# Side-chain changes in a nanobody against endoribonuclease YbeY

The nanobody described here covers a surface of helices and adjoining loops on endoribonuclease YbeY from an Actinomycetes bacterium, where hydrophobic and charged side chains lie close together. All structures and binding outcomes below are computed, and none is measured.

Target sequence: MTVELVNRSGALIPENEIVSLIDFGIGYMELNPECEISMSFVDVQEMEELHIKWMQEDGPTDVLSFPMDMPEKKGDVVTLGDIVISPAVAAKQALDAGHSTEHEMYILVTHGLLHILGYDHADKDEEKIMFALQEKIVEEWKNK

Starting nanobody sequence: EVQLVESGGGLVQAGGSLRLSCVASGIDISGLSLAWYRQPPGNERDWVATIPPRPTFYADSVKGRFTVSRDNAKNTLYLQMNSLEPEDTATYYCWDYRRRIWGQGTLVTVSS

Computed backbone of the complex, before any changes:
């Protein structure tokens, strides 16, 4: 089982699609398909607590990523990391952006995956590449 | 110990070609996103290209002239540079996104 998903948020989430997207993303990035990711969907209160505890920042955020291991040898199976998402924050962002909450969650899931793999958006070029890759992965996943 | 070692730089006339290599050790590059950067003399480091497993991304200034590729069996990243211009003169570095490390660089000088 490559994706362990736990929904503690109380919101309805597209669990099957999200598991499918992460599996697709692992394959897209040419990692061993047996590599593992843990995903948690949490309410606003839990997200705020995690944000303070791990980032020392107030308020909830949309996604937190906790990188763990990367393969050292070809074919290694590792636990890549943990992704935590707030569906409530995602819904608010989706409304502001003018698209569905489901689409926003697909973007955030893929964003979390890329962070675990080492992408960042600290500078303009890295940000451009990360967001282009996010969009490409989600687009190709939808058209598979 | 994780290392990235670039090679293949040198002096080339404008219009010429070079192929750079970046050999990785201590990590398996399969599934990694890697990049080429360059630092012209006296200037900041510029992004050249990034290769996730797919697709490859290029800076506008090198599109159509440069090609990044990887050979996962040899744990090596390549940069094929064609139609070189004096403005391509720089020290070229490979970069690993996950560990955020650079290689030591290889100097390319393009003479007119």
């Amino acid at each position: 089982m490559t994706v362990e998903l736990v929904n503690r948020s109380g919101a309805l989430i597209p669990e099957n699609e999200i598991v499918s997207l992460i599996d697709f993303g692992i394959g897209y990035m040419e990692l061993n398909p047996e590599c593992e990711i843990s995903m948690s969907f949490v309410d606003v209160q839990e997200m705020e607590e995690l944000h303070i505890k791990w980032m020392q920042e107030d308020g909830p955020t949309d996604v937190l990523s906790f990188p763990m291991d990367m393969p050292e040898k070809k074919g290694d199976v590792v636990t890549l990391g943990d992704i935590v998402i707030s569906p409530a924050v995602a819904a608010k962002q989706a409304l502001d952006a003018g698209h569905s909450t489901e689409h926003e969650m697909y973007i955030l899931v893929t964003h979390g995956l890329l962070h675990i793999l080492g992408y960042d958006h600290a500078d303009k070029d890295e940000e451009k590449i990360m967001f282009a890759l996010q969009e490409k992965i989600v687009e190709e996943w939808k058209n598979k | 110990e994780v290392q990235l070692v670039e090679s293949g730089g040198g002096l080339v006339q404008a219009g010429g070609s070079l192929r750079l290599s970046c050999v990785a050790s201590g990590i398996d590059i399969s599934g990694l996103s890697l990049a080429w950067y360059r630092q012209p003399p006296g200037n900041e480091r510029d992004w050249v290209a990034t290769i996730p497993p797919r697709p490859t991304f290029y800076a506008d200034s090198v599109k159509g002239r440069f090609t990044v590729s990887r050979d996962n069996a040899k744990n090596t990243l390549y940069l094929q540079m064609n139609s070189l211009e004096p403005e391509d003169t720089a020290t070229y570095y490979c970069w690993d996104y996950r560990r955020r490390i650079w290689g030591q660089g290889t100097l390319v000088t393009v003479s007119s």

Residues are numbered sequentially along each chain, without an antibody numbering scheme. Initially, the binder's CDR1 loop meets target E72 to K74, CDR2 lies against target Y28 to E30 and the helix bearing I129 and L133, and CDR3 reaches target M70 and I116 to Y119. Each step modifies the incumbent, the best design so far, and is compared with it.

## Step 1: T50Q and P52V

With T50Q and P52V in CDR2, predicted affinity falls, and the starting design remains the incumbent. Binder T50 rests against target I129, and binder P52 against target L133. The variant cannot be placed reliably, so its contacts are unknown. A longer polar side chain may suit this hydrophobic patch poorly, or losing proline may loosen the loop.

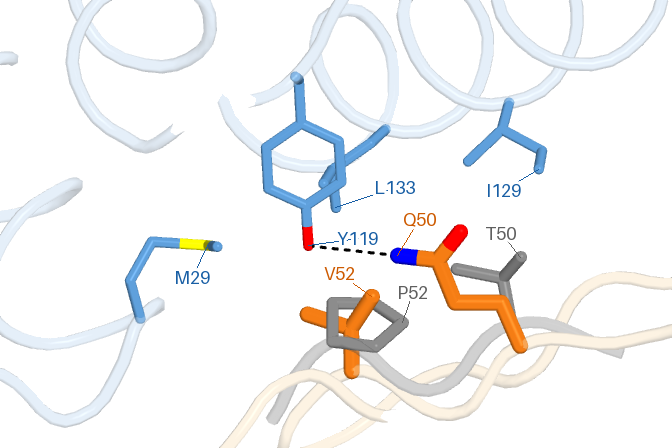
T50Q and P52V are shown with old side chains in gray, new ones in orange, and target M29, Y119, I129 and L133 in blue. These views use one predicted model apiece and draw its polar contacts as dashes; only those that persist from model to model count as bonds in the text.

## Step 2: G31M and P53F

G31M in CDR1 and P53F in CDR2 together lower predicted affinity and are discarded. Binder G31 only grazes target M29 and E30, while binder P53 sits against both. The enlarged side chains could crowd this shared spot, although no dependable model of the complex confirms it.

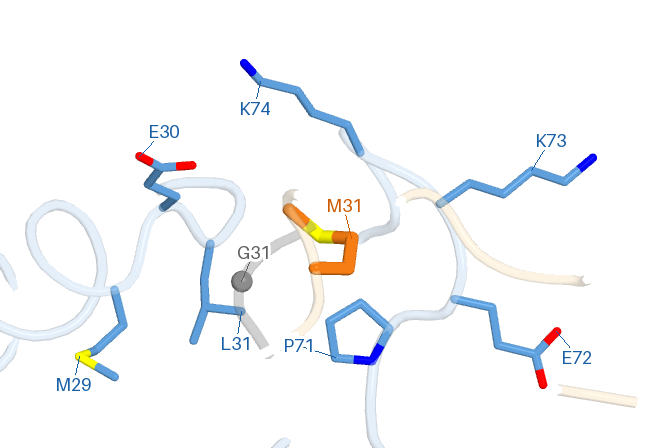
G31M is shown near target M29 to L31 and P71 to K74.

## Step 3: L32Q and R98W

When L32Q in CDR1 accompanies R98W in CDR3, predicted affinity rises sharply, and both changes enter the incumbent. Binder R98 hydrogen-bonds to the backbone of target M68 and I116 and lies against M70, L117 and G118. Tryptophan gives up those bonds and nestles among target L31, M70, P71 and L117, a nonpolar setting that plausibly suits its broad ring. Binder R99 also gains contact with target M70 and a hydrogen bond to the P71 backbone, though binder R100 loses its bond to target G118.

Binder L32 only brushes target M70, and Q32 has no consistent partner. The contacts point toward the tryptophan, but the changes are not tested separately.

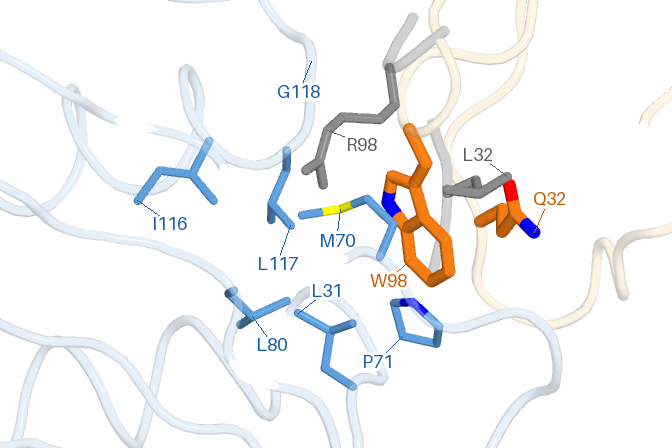
R98W and L32Q are shown with target L31, M70, P71 and I116 to G118.

## Step 4: P53N, P55V and F57I

The CDR2 changes P53N, P55V and F57I bring a large fall in predicted affinity, so the incumbent stands. Binder position 53 trades target M29 for Y28 while keeping E30, position 55 draws away from target K136, and position 57 keeps target L133 but loses A132. Binder R54 also releases target Y28. A looser fit along CDR2 may account for the fall.

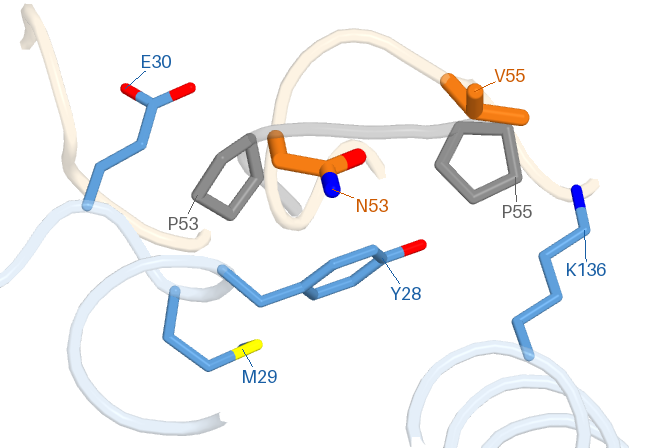
P53N and P55V are shown beside target Y28, M29, E30 and K136.

## Step 5: P53H

With P53H alone, predicted affinity falls steeply, and the change is dropped. The binder's proline contacts target M29 and E30, whereas the histidine variant has no trustworthy bound arrangement. The larger ring may fit badly here, or the loop may miss proline's rigidity.

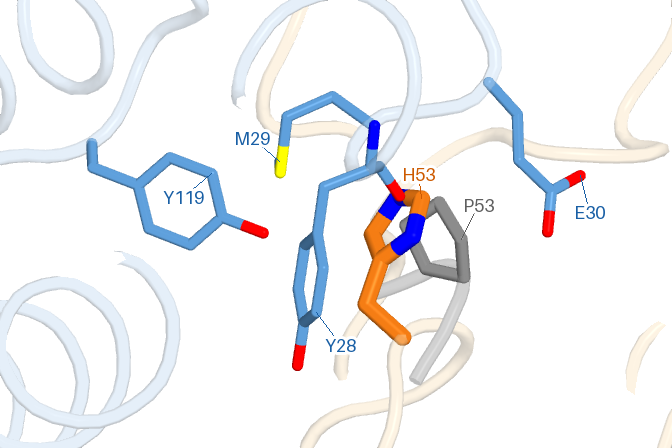
P53H is shown with target Y28, M29, E30 and Y119.

## Step 6: P53N, F57I and R100K

Combining P53N and F57I with R100K in CDR3 greatly lowers predicted affinity, leaving the incumbent unchanged. Beforehand, binder P53 touches target M29 and E30, binder F57 covers target A132 and L133, and binder R100 hydrogen-bonds to the target H115 backbone. Lysine might not reproduce arginine's bonding geometry, but the variant's placement is too uncertain to identify a cause.

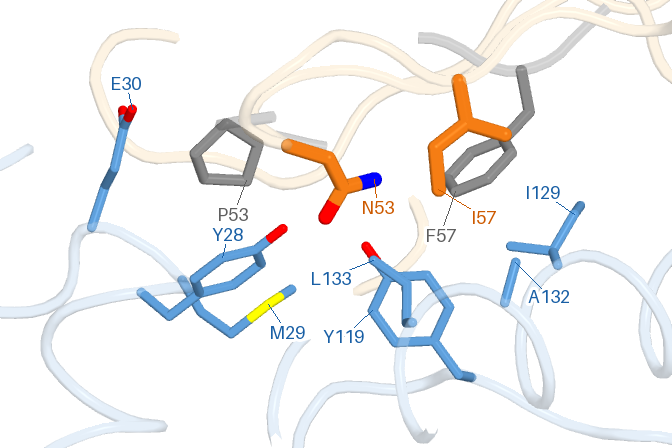
P53N and F57I are shown with target Y28 to E30, I129, A132 and L133.

## Step 7: P53N

P53N by itself makes predicted affinity fall sharply and is not kept. Asparagine retains target E30 but loses M29. Nearby, binder R54 loses its salt bridge to target E140, and binder P55 leaves target K136. In this background, the proline seems to help hold CDR2 against the target.

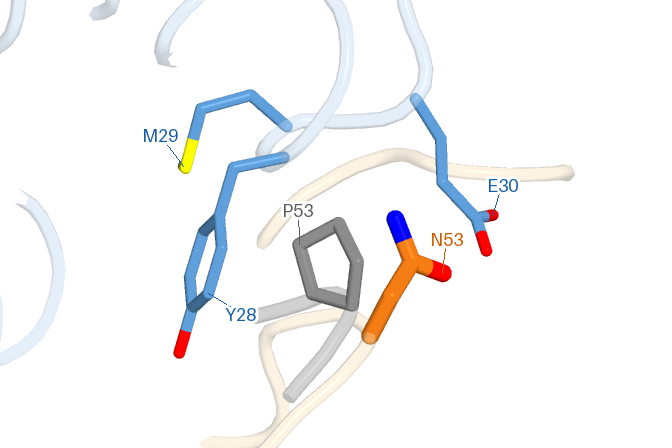
P53N is shown next to target Y28, M29 and E30.

## Step 8: S30P, P53N and F57I

With S30P in CDR1 alongside P53N and F57I, predicted affinity rises, and all three pass into the incumbent. Binder S30 lies against target K74, whereas P30 only skims target E30. Its neighbors gain contacts: binder I27 with target E72, binder D28 with target K74, and binder Q32 through a hydrogen bond to the target P71 backbone.

Binder N53 again keeps only target E30, I57 preserves contact with target A132 and L133, and binder W98 loses target L31 and P71. Since P53N alone is unfavorable, a reasonable inference is that P30 compensates by shaping CDR1 to fit the target loop.

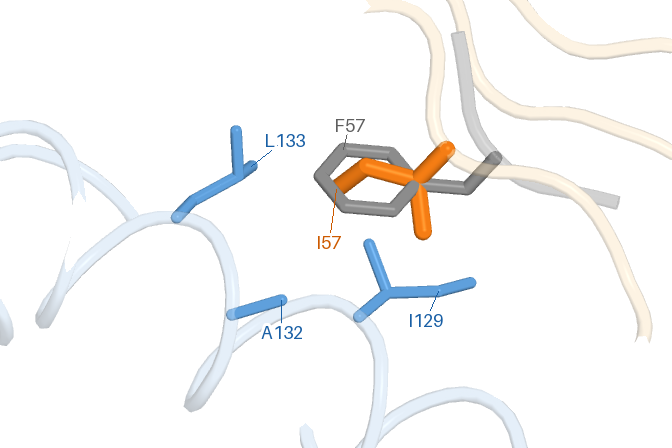
F57I is shown against target I129, A132 and L133.

## Step 9: P30N and P55D

P30N and P55D produce a steep fall in predicted affinity, and neither is retained. Locally both look useful: binder N30 reaches target K74, and binder D55 turns a packing contact with target K136 into a salt bridge. However, binder I27 loses target E72, and binder D28 loses its packing and hydrogen bond with target K74. A salt bridge competing with water may be too weak to offset a disturbed CDR1.

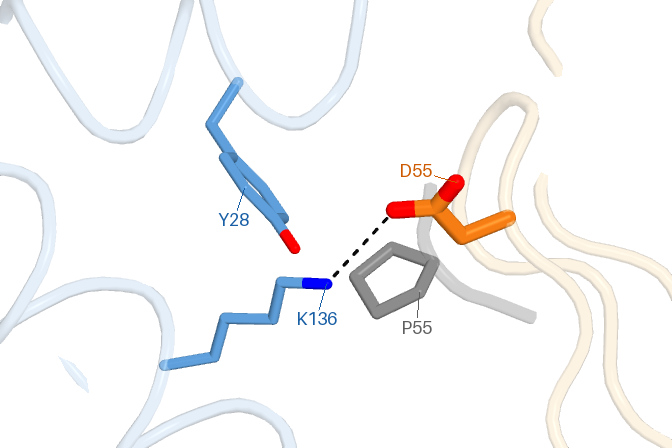
P55D is shown with target Y28 and K136.

## Step 10: G31V, T50A and R100K

After G31V, T50A and R100K, one in each CDR, predicted affinity falls far below that of the incumbent, which stays. Binder G31 lightly touches target M29 to L31 and M70, binder T50 meets target I129, and binder R100 now bonds to the target G118 backbone. No reliable complex emerges, so crowding by valine, reduced packing by alanine and weaker bonding by lysine all remain possible.

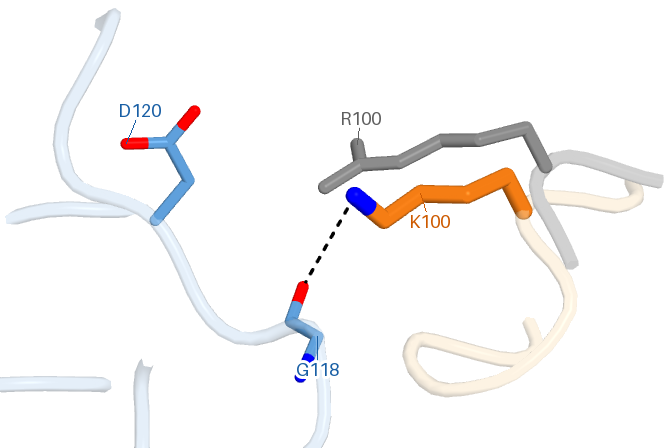
R100K is shown near target G118 and D120.

## Step 11: P55V

P55V alone raises predicted affinity and joins the incumbent. Binder P55 rests on target K136, while valine makes only glancing contact with target Y28 and K136. The contacts do not explain the gain.

This design differs from the step 4 variant only by S30P, so the proline at binder position 30 is what makes the same CDR2 sequence fare so much better in the predictions.

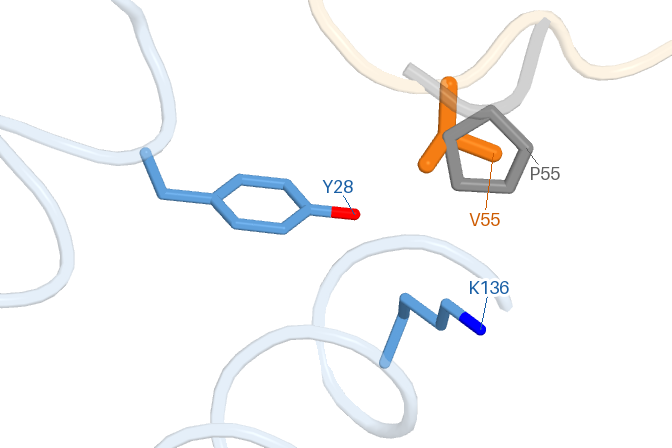
P55V is shown beside target Y28 and K136.

## Step 12: S33G

The CDR1 change S33G causes a large fall in predicted affinity and is rejected. Binder S33 hydrogen-bonds to the target L117 backbone and sits against Y119. Glycine loses the bond and scarcely reaches that tyrosine, and binder R99 slips off target M70. The serine probably acts as a small polar anchor, and glycine's flexibility may add to the cost.

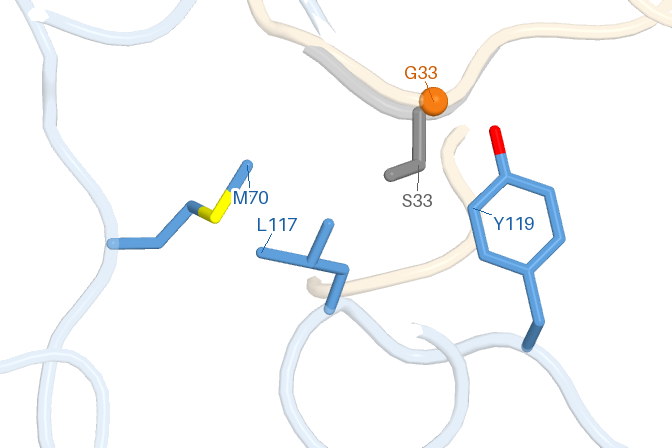
S33G is shown with target M70, L117 and Y119.

## Step 13: Q32P

With Q32P, predicted affinity falls sharply, so glutamine stays. Proline forfeits the hydrogen bond to target P71, instead meeting target M29 and E30 and bonding through its backbone to Y119. Binder W98 gains contacts, but binder D28 loses its backbone pairing with target E72 and its contact with K73, and binder S33 loses its bond to target L117. Proline here appears to pull CDR1 out of register.

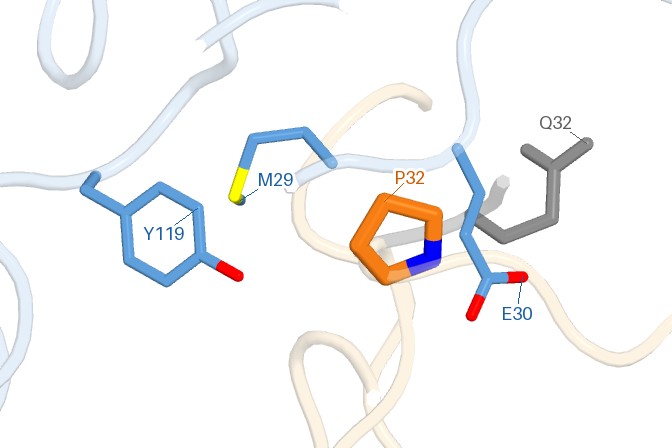
Q32P is shown near target M29, E30 and Y119, with the old binder superimposed on the new pose.

## Step 14: Q32L, N53P and W98R

Q32L, N53P and W98R restore three starting residues, and predicted affinity falls by a wide margin. The incumbent is kept. Binder P53 regains target M29, and binder R98 recovers its bond to the target M68 backbone but lacks tryptophan's contact with D69. Leucine's side chain cannot hydrogen-bond to target P71. Binder S33 also loses its bond to target L117, and binder framework residue R70 its salt bridge to target E30. The result agrees with step 3, again without separating positions 32 and 98.

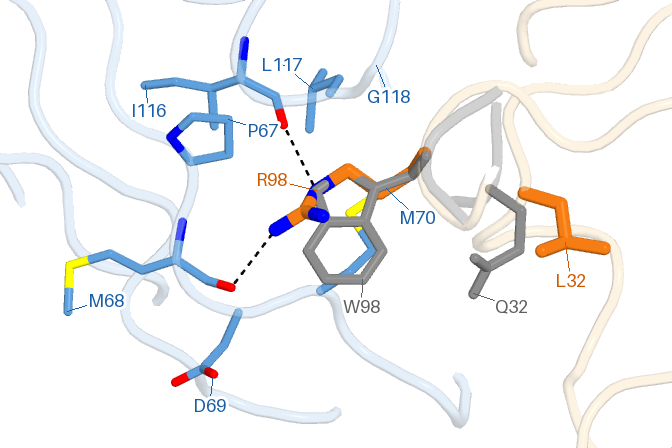
W98R and Q32L are shown with target P67 to M70 and I116 to G118.

## Step 15: Q32L, R54S and Y97L

Together, Q32L, R54S and Y97L greatly reduce predicted affinity and are set aside. In the incumbent, binder Q32 bonds to target P71, R54 in CDR2 hardly reaches target E30, and Y97 in CDR3 lies on target G118 and Y119. Losing the amide or the aromatic ring could matter, but the variant yields no credible bound structure to check.

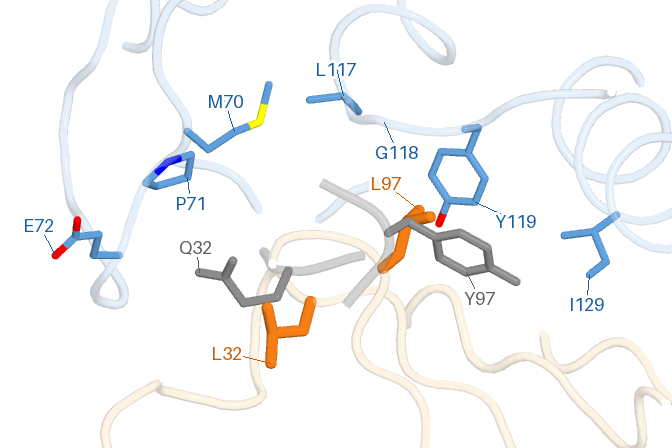
Y97L and Q32L are shown with target M70 to E72 and L117 to Y119.

## Step 16: S33N, Y97R and W98G

With S33N, Y97R and W98G, predicted affinity falls steeply, and the incumbent holds. Binder N33 stays on target Y119 and shifts its hydrogen bond from the L117 backbone to that of G118. Binder R97 exchanges packing on target G118 and Y119 for salt bridges to D120 and E126. Binder G98 keeps none of tryptophan's hold on target D69, M70 and I116 to G118, and binder R100 loses its bond to target G118. The new charge pairs apparently cannot replace the lost packing.

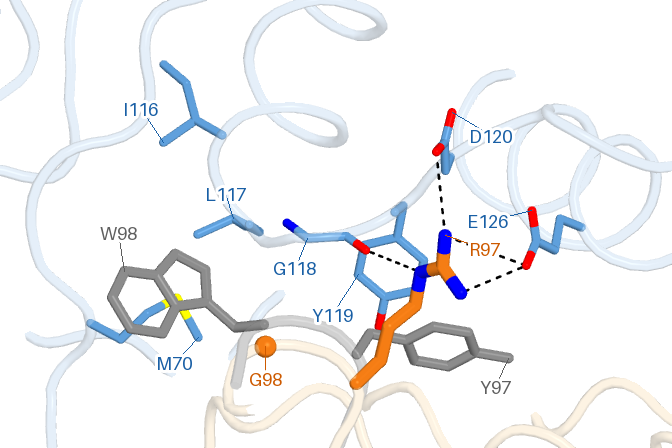
W98G and Y97R are shown with target M70, I116 to D120 and E126.

## The resulting design: S30P, L32Q, P53N, P55V, F57I and R98W

The best design overall is the incumbent from step 11. Its predicted affinity is far above that of the starting nanobody, and its interface is modelled with confidence.

Final sequence: EVQLVESGGGLVQAGGSLRLSCVASGIDIPGQSLAWYRQPPGNERDWVATIPNRVTIYADSVKGRFTVSRDNAKNTLYLQMNSLEPEDTATYYCWDYWRRIWGQGTLVTVSS

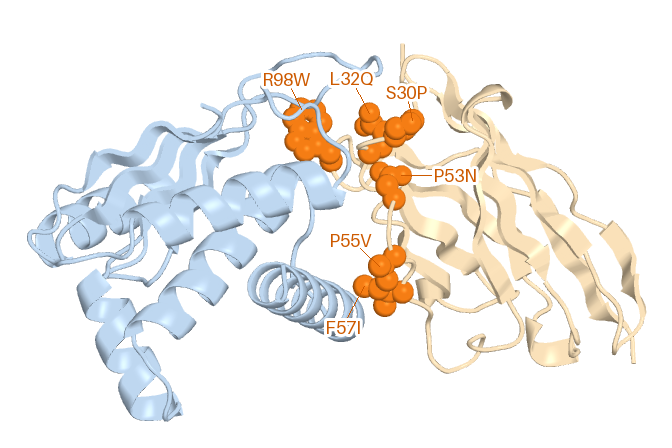
The whole final complex is shown with the target in pale blue, the binder in pale orange, and side chains that differ from the start as orange spheres.

## What the predictions favor on this surface

In CDR3, the predictions favor aromatic packing, with binder W98 against target M70 and L117 and binder Y97 against target G118 and Y119. Binder R99 and R100 add hydrogen bonds to the target backbone. Support for these residues comes from contacts and combined changes.

In CDR1, they favor proline at position 30, a hydrogen-bonding glutamine at 32 and a small polar serine at 33, with binder D28 aligned along target E72 to K74. Both variants that enlarge binder G31 fare worse, though each carries other changes.

Target I129 and L133 are covered by the largely nonpolar surfaces of binder W47, T50, P52 and I57, while binder framework residues D60 and R70 pair with target K128 and E30. Valine is preferred to proline at binder position 55 in the final background. Asparagine at 53 is carried only alongside P30 and I57, so a change should be judged in its context.

The predictions argue against glycine at binder position 33, proline at 32 and histidine at 53, and against combinations that gain salt bridges at the expense of aromatic packing or the fit of CDR1 to the target backbone.